Mutating a minibinder against an HTH araC/xylS-type domain-containing protein

The target was an HTH araC/xylS-type domain-containing protein, or possibly one domain of it, with this sequence: MTELNIKNMVCDRCIHVVKGELKKIGYETADVGLGYVKIDQNLNKESREKIGNLLSSFGFELLDSDKAKMIERIKNLVISRIHHTDELDLKVNWSTLLSTQLNHDYSFISSLFSSVEGITLEQYIIRQKIERVKELLFYDELSLKEIAYKLDYSSVQHLSTQFKKLQDKHLQILK

The starting minibinder had 64 residues: DERLAFVIRLFRDYARRQRRRRRAGRRSPSETREMLDLFLYFLKSDYNLSDEDFEILKEVRDEL

The site on the target combined hydrophobic helix residues, including Leu137, Leu144 and Phe163, with polar groups such as Lys134, Lys164, Gln167 and the loop residue Asp140. The binder's first helix faced Asp140, while its second laid Met35, Leu38, Tyr41 and Phe42 against the target's helices. Every structure and every effect on binding described here came from computer prediction, without any measurement.

Each design was made from the best one so far, the current lead, and compared with it. The starting sequence held that role first.

With p.Lys44Gln, the binder likely ranked alongside the current lead. Lys44, in its second helix, had formed a salt bridge with the target's Asp168 and rested against Leu171, whereas glutamine only grazed Asp168. Those contacts seemed to count for little here, and the lead kept its lysine.

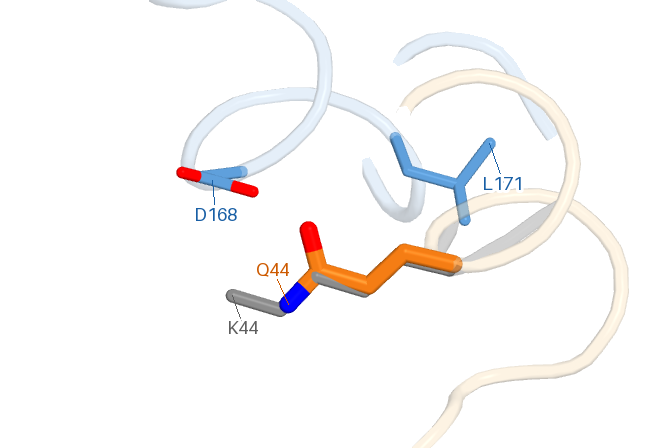
Binder mutation p.Lys44Gln, with the old side chain in gray, the new one in orange, and target residues Asp168 and Leu171 in blue. The close-ups each come from a single predicted structure, whose polar contacts are dashed; the text follows the consensus of the predictions, so the two can differ.

Next came p.Leu38Ala: likely a far poorer binder than the current lead. From the second helix, Leu38 had nestled among the target's Leu137, Leu144, Ser160, Phe163 and Lys164. With alanine, the binder could not be placed reliably on the target. A lone methyl group was presumably too small to fill that largely hydrophobic space.

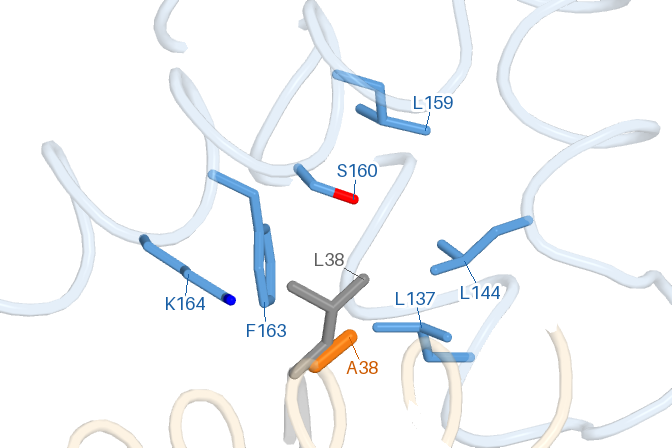
Binder mutation p.Leu38Ala among target residues Leu137, Leu144, Leu159, Ser160, Phe163 and Lys164.

When p.Glu31Arg was introduced into the current lead, predicted binding declined. Glu31, also in the second helix, had lain against the target's Ser143 and Leu144 and hydrogen-bonded to the Leu144 backbone. The mutant gave no trustworthy bound structure. A carboxylate can accept a hydrogen bond from a backbone amide and an arginine side chain cannot, which may explain the decline.

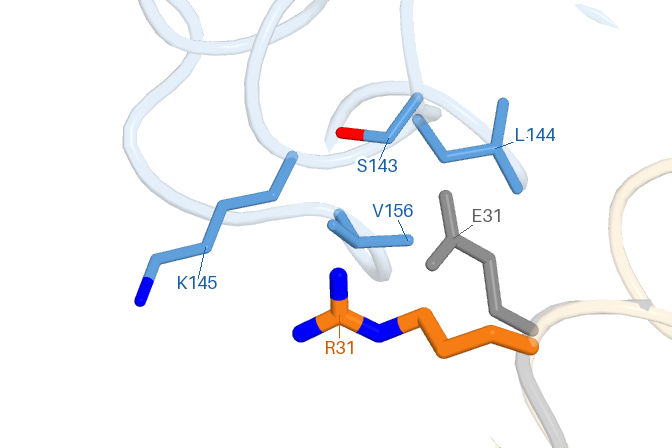
Binder mutation p.Glu31Arg near target residues Ser143, Leu144, Lys145 and Val156.

The p.Tyr41Trp design was assessed next, and its computed binding was on par with the current lead's. Tyr41, in the second helix, had leaned on the target's Lys164 and Gln167. Tryptophan did the same and also reached Asp168, while the binder's loop residue Arg27 lost its salt bridge to Asp140. Either ring appeared to serve, and tyrosine stayed.

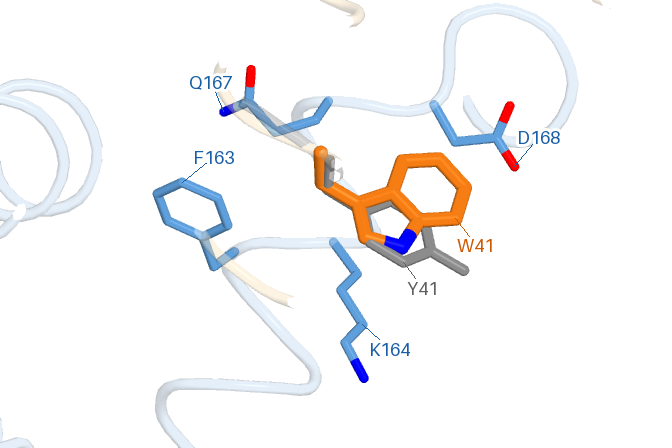
Binder mutation p.Tyr41Trp beside target residues Phe163, Lys164, Gln167 and Asp168.

With p.Asp46Leu, the binder probably stood level with the current lead. This second-helix aspartate had paired with the target's Lys134, and leucine found no lasting partner. Elsewhere, the binder's Tyr14 traded its hydrogen bond to the Leu137 backbone for contact with Asp140, which in turn lost packing from Arg21 and its salt bridge with Arg27. The Lys134 pairing looked dispensable, but the lead was unchanged.

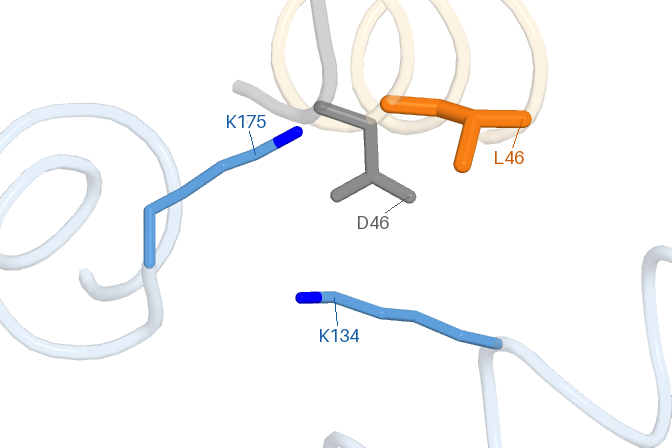
Binder mutation p.Asp46Leu with target residues Lys134 and Lys175.

Then p.Glu34Tyr: likely a poorer binder than the current lead. Glu34, in the second helix, had touched the target's Leu144, hydrogen-bonded to Ser160 and formed a salt bridge with Lys164. The mutant's position on the target was too uncertain to read contacts from, so the lost charge and the bulk of the ring both remained possible causes.

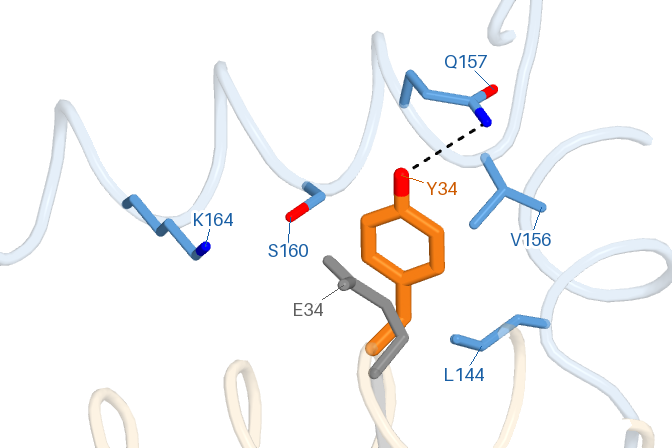
Binder mutation p.Glu34Tyr near target residues Leu144, Val156, Gln157, Ser160 and Lys164.

When p.Arg21Lys went into the first helix of the current lead, modelled binding improved. Lysine preserved both the salt bridge with the target's Asp140 and the hydrogen bond to its backbone, giving up only arginine's packing against that residue. The contacts did not explain the gain. This design became the current lead.

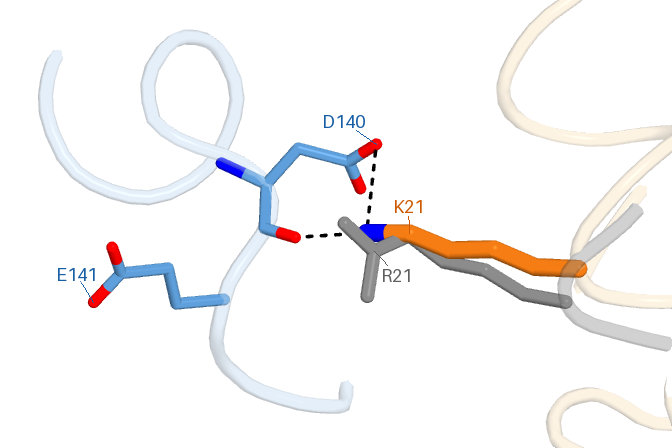
Binder mutation p.Arg21Lys beside target residues Asp140 and Glu141.

It was then the turn of p.Tyr41Asn, whose predicted binding was weaker than the current lead's. The tyrosine had covered the target's Phe163, Lys164 and Gln167, which asparagine scarcely reached. The binder's Leu38 also slipped away from Leu137 and Lys164, and Ser45 no longer pressed against Gln167. A large ring here may have helped to seat its neighbors too.

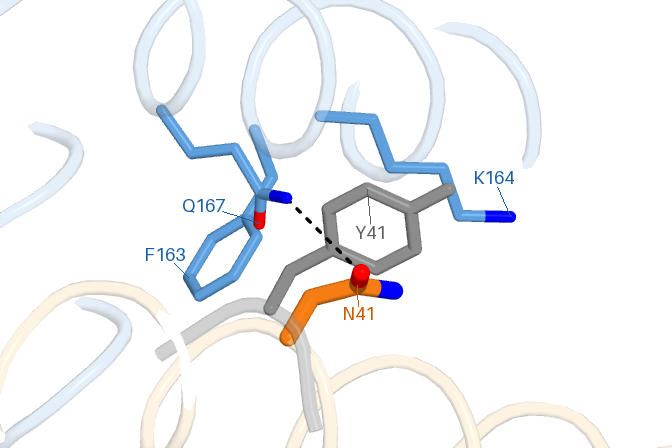
Binder mutation p.Tyr41Asn with target residues Phe163, Lys164 and Gln167.

With p.Asp51Glu, in the third helix, the binder likely ranked about even with the current lead. Asp51 had made a salt bridge with the target's Lys169, while the longer glutamate held no consistent contact. That bridge apparently added little, and the mutation was not kept.

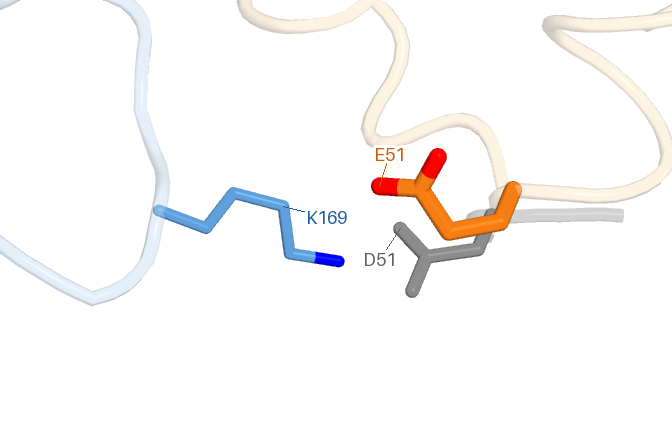
Binder mutation p.Asp51Glu near target residue Lys169.

Back in the first helix came p.Gln18Met: likely on par with the current lead. A hydrogen bond to the target's Asp140 gave way to simple packing against it, and the binder's Tyr41 and Lys44 picked up contacts with Asp168. The hydrogen bond did not seem essential, though Gln18 remained in the lead.

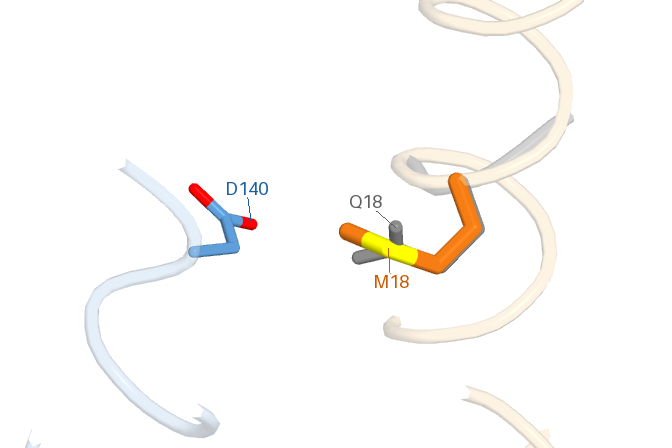
Binder mutation p.Gln18Met beside target residue Asp140.

When p.Met35Phe and p.Phe42Met were introduced together into the second helix, predicted binding improved over the current lead. Met35 had touched only the target's Leu144, whereas phenylalanine spread across Leu137, Ser143 and Leu144. Met42 kept the old ring's contacts with Lys134 and Phe163, and the binder's Lys44 gained a salt bridge with Asp168. Fuller hydrophobic packing was a plausible cause, but this design could not divide the credit. Both mutations were carried forward.

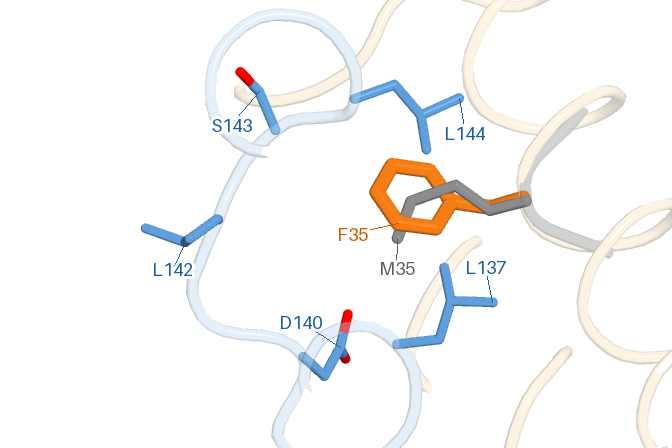
Binder mutation p.Met35Phe among target residues Leu137, Asp140, Leu142, Ser143 and Leu144.

It was p.Glu31Arg that was assessed on this new background, and its computed binding was far weaker than the current lead's. Glutamate had still been touching the target's Leu144 and bonding to its backbone, and arginine again left the complex without a dependable arrangement. The changes further along the helix evidently could not make up for losing Glu31.

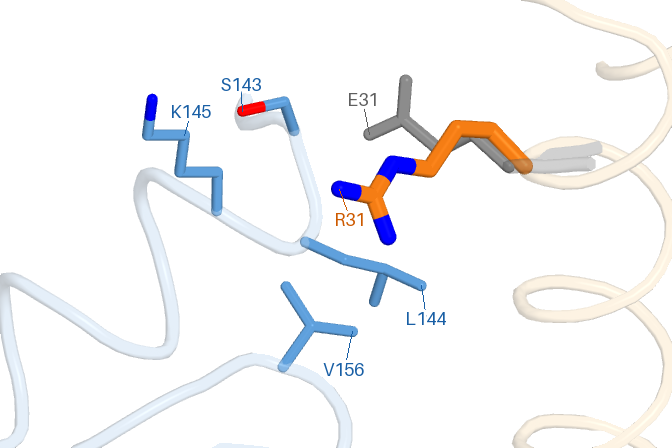
Binder mutation p.Glu31Arg with target residues Ser143, Leu144, Lys145 and Val156.

With p.Glu31Lys and p.Phe35Leu, the binder likely ranked far below the current lead. The pair replaced both the glutamate bonded to the target's Leu144 backbone and the ring lying over Leu137, Ser143 and Leu144, and no convincing bound position emerged. Trouble from a positive charge at binder position 31 would fit the arginine designs, but the smaller side chain at 35 could also have contributed.

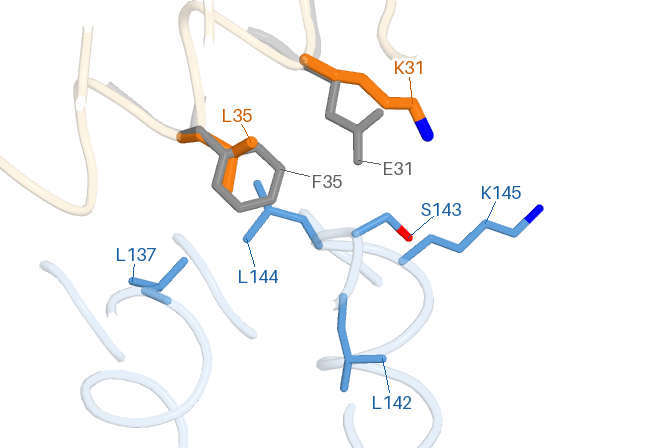
Binder mutations p.Glu31Lys and p.Phe35Leu near target residues Leu137, Leu142, Ser143, Leu144 and Lys145.

Next, p.Ser45Gly in the second helix: likely a far better binder than the current lead. Serine had touched and hydrogen-bonded to the target's Gln167, while glycine bonded to it backbone to backbone. The binder's Tyr41 exchanged its packing against Gln167 for a backbone hydrogen bond and gained contact with Phe163, and Lys21 settled against Asp140, although Glu34 and Leu38 lost contacts with Lys164. Glycine usually destabilizes a helix, but removing the side chain here may have let the two main chains draw closer. This design became the current lead.

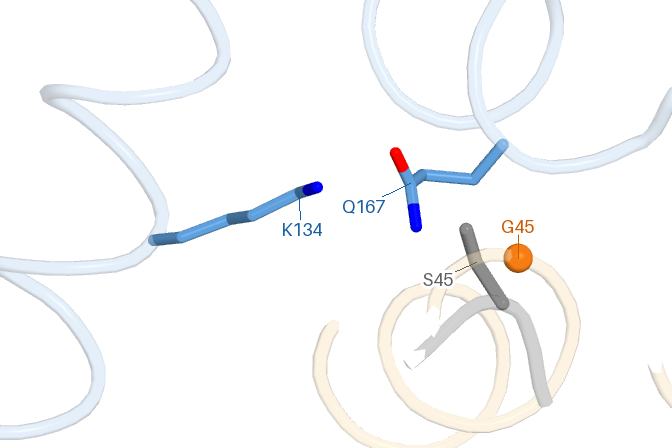
Binder mutation p.Ser45Gly beside target residues Lys134 and Gln167.

When p.Tyr41Trp was introduced into this lead, modelled binding held steady. Tryptophan matched tyrosine's packing against the target's Phe163, Lys164 and Asp168 but lacked the backbone hydrogen bond to Gln167. The binder's Arg17 gained a hydrogen bond to the Phe138 backbone, and Lys44 stopped resting on Asp168. The rings again seemed interchangeable, and tyrosine was retained.

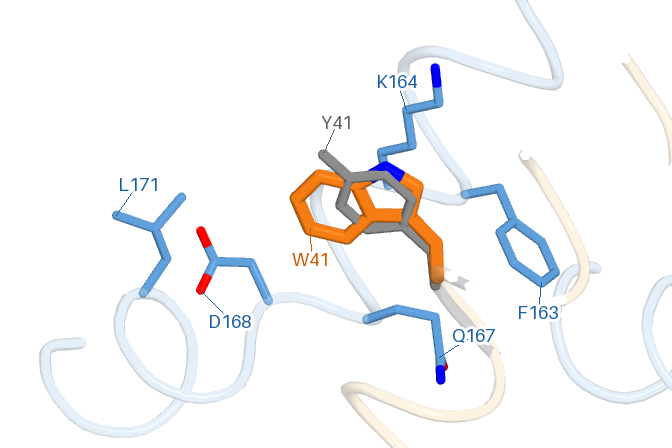
Binder mutation p.Tyr41Trp with target residues Phe163, Lys164, Gln167, Asp168 and Leu171.

The next design assessed carried p.Lys21Leu, and its predicted binding was stronger than the current lead's. Leucine stayed against the target's Asp140 without lysine's salt bridge or backbone hydrogen bond, and the binder's Gln18 and Arg27 also lost polar links to that residue. Meanwhile, Tyr14 and Arg17 came to rest on the target's Phe138, with Arg17 bonding to its backbone. A better fit of the first helix there may have outweighed the losses, since exposed polar contacts must compete with water. Leu21 was carried forward.

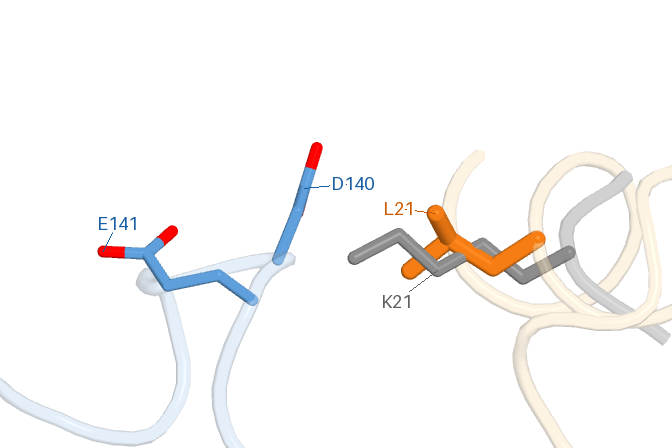
Binder mutation p.Lys21Leu beside target residues Asp140 and Glu141.

With p.Phe35Met, the binder likely fell below the current lead. Phe35 had been reaching the target's Leu137, Ser143, Leu144 and Ile147, and methionine kept only Leu144. The binder's Tyr14 and Arg17 also lost their packing against Phe138, though Gln18 regained its bond to Asp140. This reversal isolated position 35 from the earlier double mutation and suggested that the broad ring was useful in itself, at least on this background.

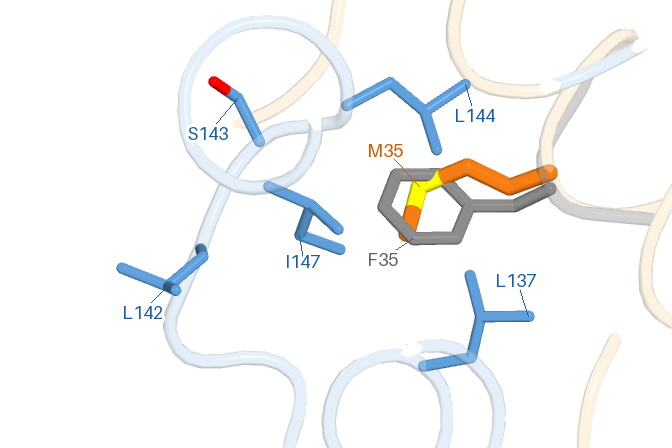
Binder mutation p.Phe35Met among target residues Leu137, Leu142, Ser143, Leu144 and Ile147.

Then p.Leu21Lys together with p.Phe35Met: probably a poorer binder than the current lead. Lys21 recovered its salt bridge and backbone hydrogen bond with the target's Asp140, the binder's Gln18 and Arg27 rejoined that residue, and Glu34 bonded to Ser160. But Met35 again touched only Leu144, and Tyr14 and Arg17 let go of Phe138. The restored polar links apparently did not repay the lost packing.

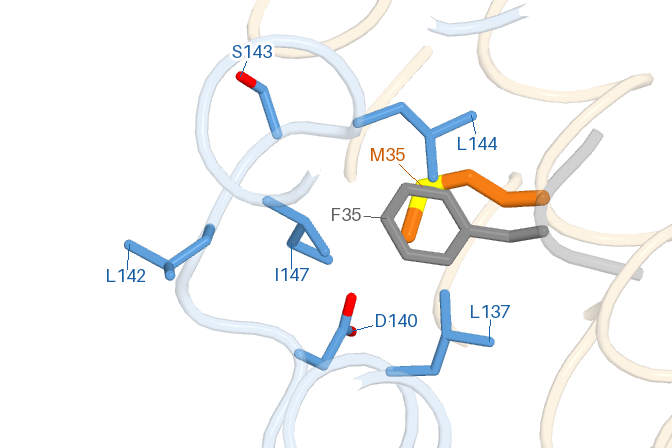
Binder mutation p.Phe35Met with target residues Leu137, Asp140, Leu142, Ser143, Leu144 and Ile147.

When p.Phe35Gln was introduced into the current lead, predicted binding declined steeply. Glutamine still touched the target's Leu137 and Leu144 and added a hydrogen bond to the Leu142 backbone, but lost Ser143 and Ile147. The binder's Leu21 and Arg27 found new contacts on the loop around Glu141, while Tyr14 and Arg17 lost their packing against Phe138 and Arg17 lost its salt bridge with Asp140. Placing a polar amide against hydrophobic side chains probably cost more than its hydrogen bond returned.

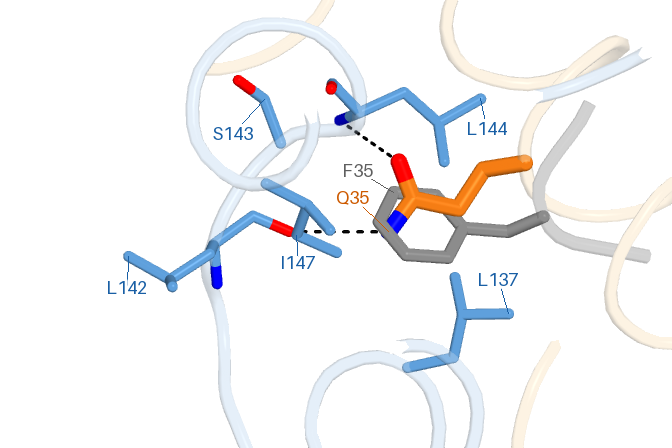
Binder mutation p.Phe35Gln among target residues Leu137, Leu142, Ser143, Leu144 and Ile147.

The best design overall was therefore the one that introduced Leu21. Relative to the start it carried p.Arg21Leu, p.Met35Phe, p.Phe42Met and p.Ser45Gly, and it was predicted to be a far better binder, with a confidently modelled interface.

Its sequence was: DERLAFVIRLFRDYARRQRRLRRAGRRSPSETREFLDLFLYMLKGDYNLSDEDFEILKEVRDEL

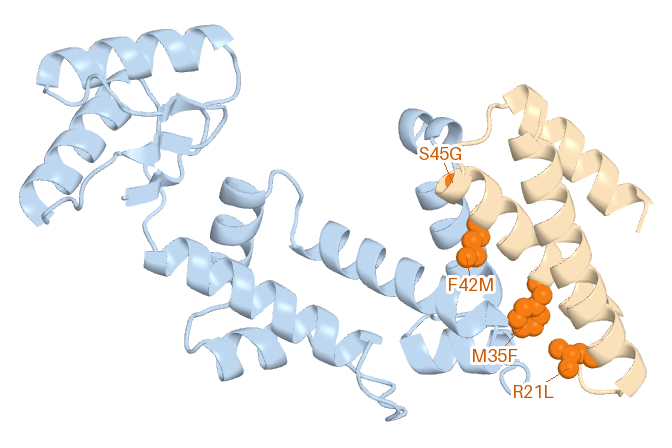
The whole final complex, with the target in pale blue, the binder in pale orange, and the side chains that differ from the start as orange spheres.

So what did this target want from a binder? The predictions favored a well-filled hydrophobic center on the second helix. That meant leucine at position 38, among the target's Leu137, Leu144 and Phe163, phenylalanine at 35, reaching to Ile147, and a large aromatic residue at 41, either tyrosine or tryptophan. Methionine at 42 was compatible with this arrangement, although its own effect was never isolated.

On either side of that center, the predictions favored hydrogen bonds to the target's backbone, from glutamate at binder position 31 to Leu144 and from the main chain of glycine at 45 to Gln167. At position 21, facing the target's Asp140, they preferred lysine to arginine and later leucine to lysine, so an acidic neighbor did not call for a positive charge there. Individual salt bridges from binder positions 44, 46 and 51 could be lost with little computed effect.

The changes to avoid, as far as the predictions went, were a positive charge at binder position 31, tyrosine in place of Glu34, shrinking Leu38 to alanine, and trading the ring at 35 or 41 for a smaller polar side chain. At position 35, even hydrophobic methionine was expected to bind less well than phenylalanine.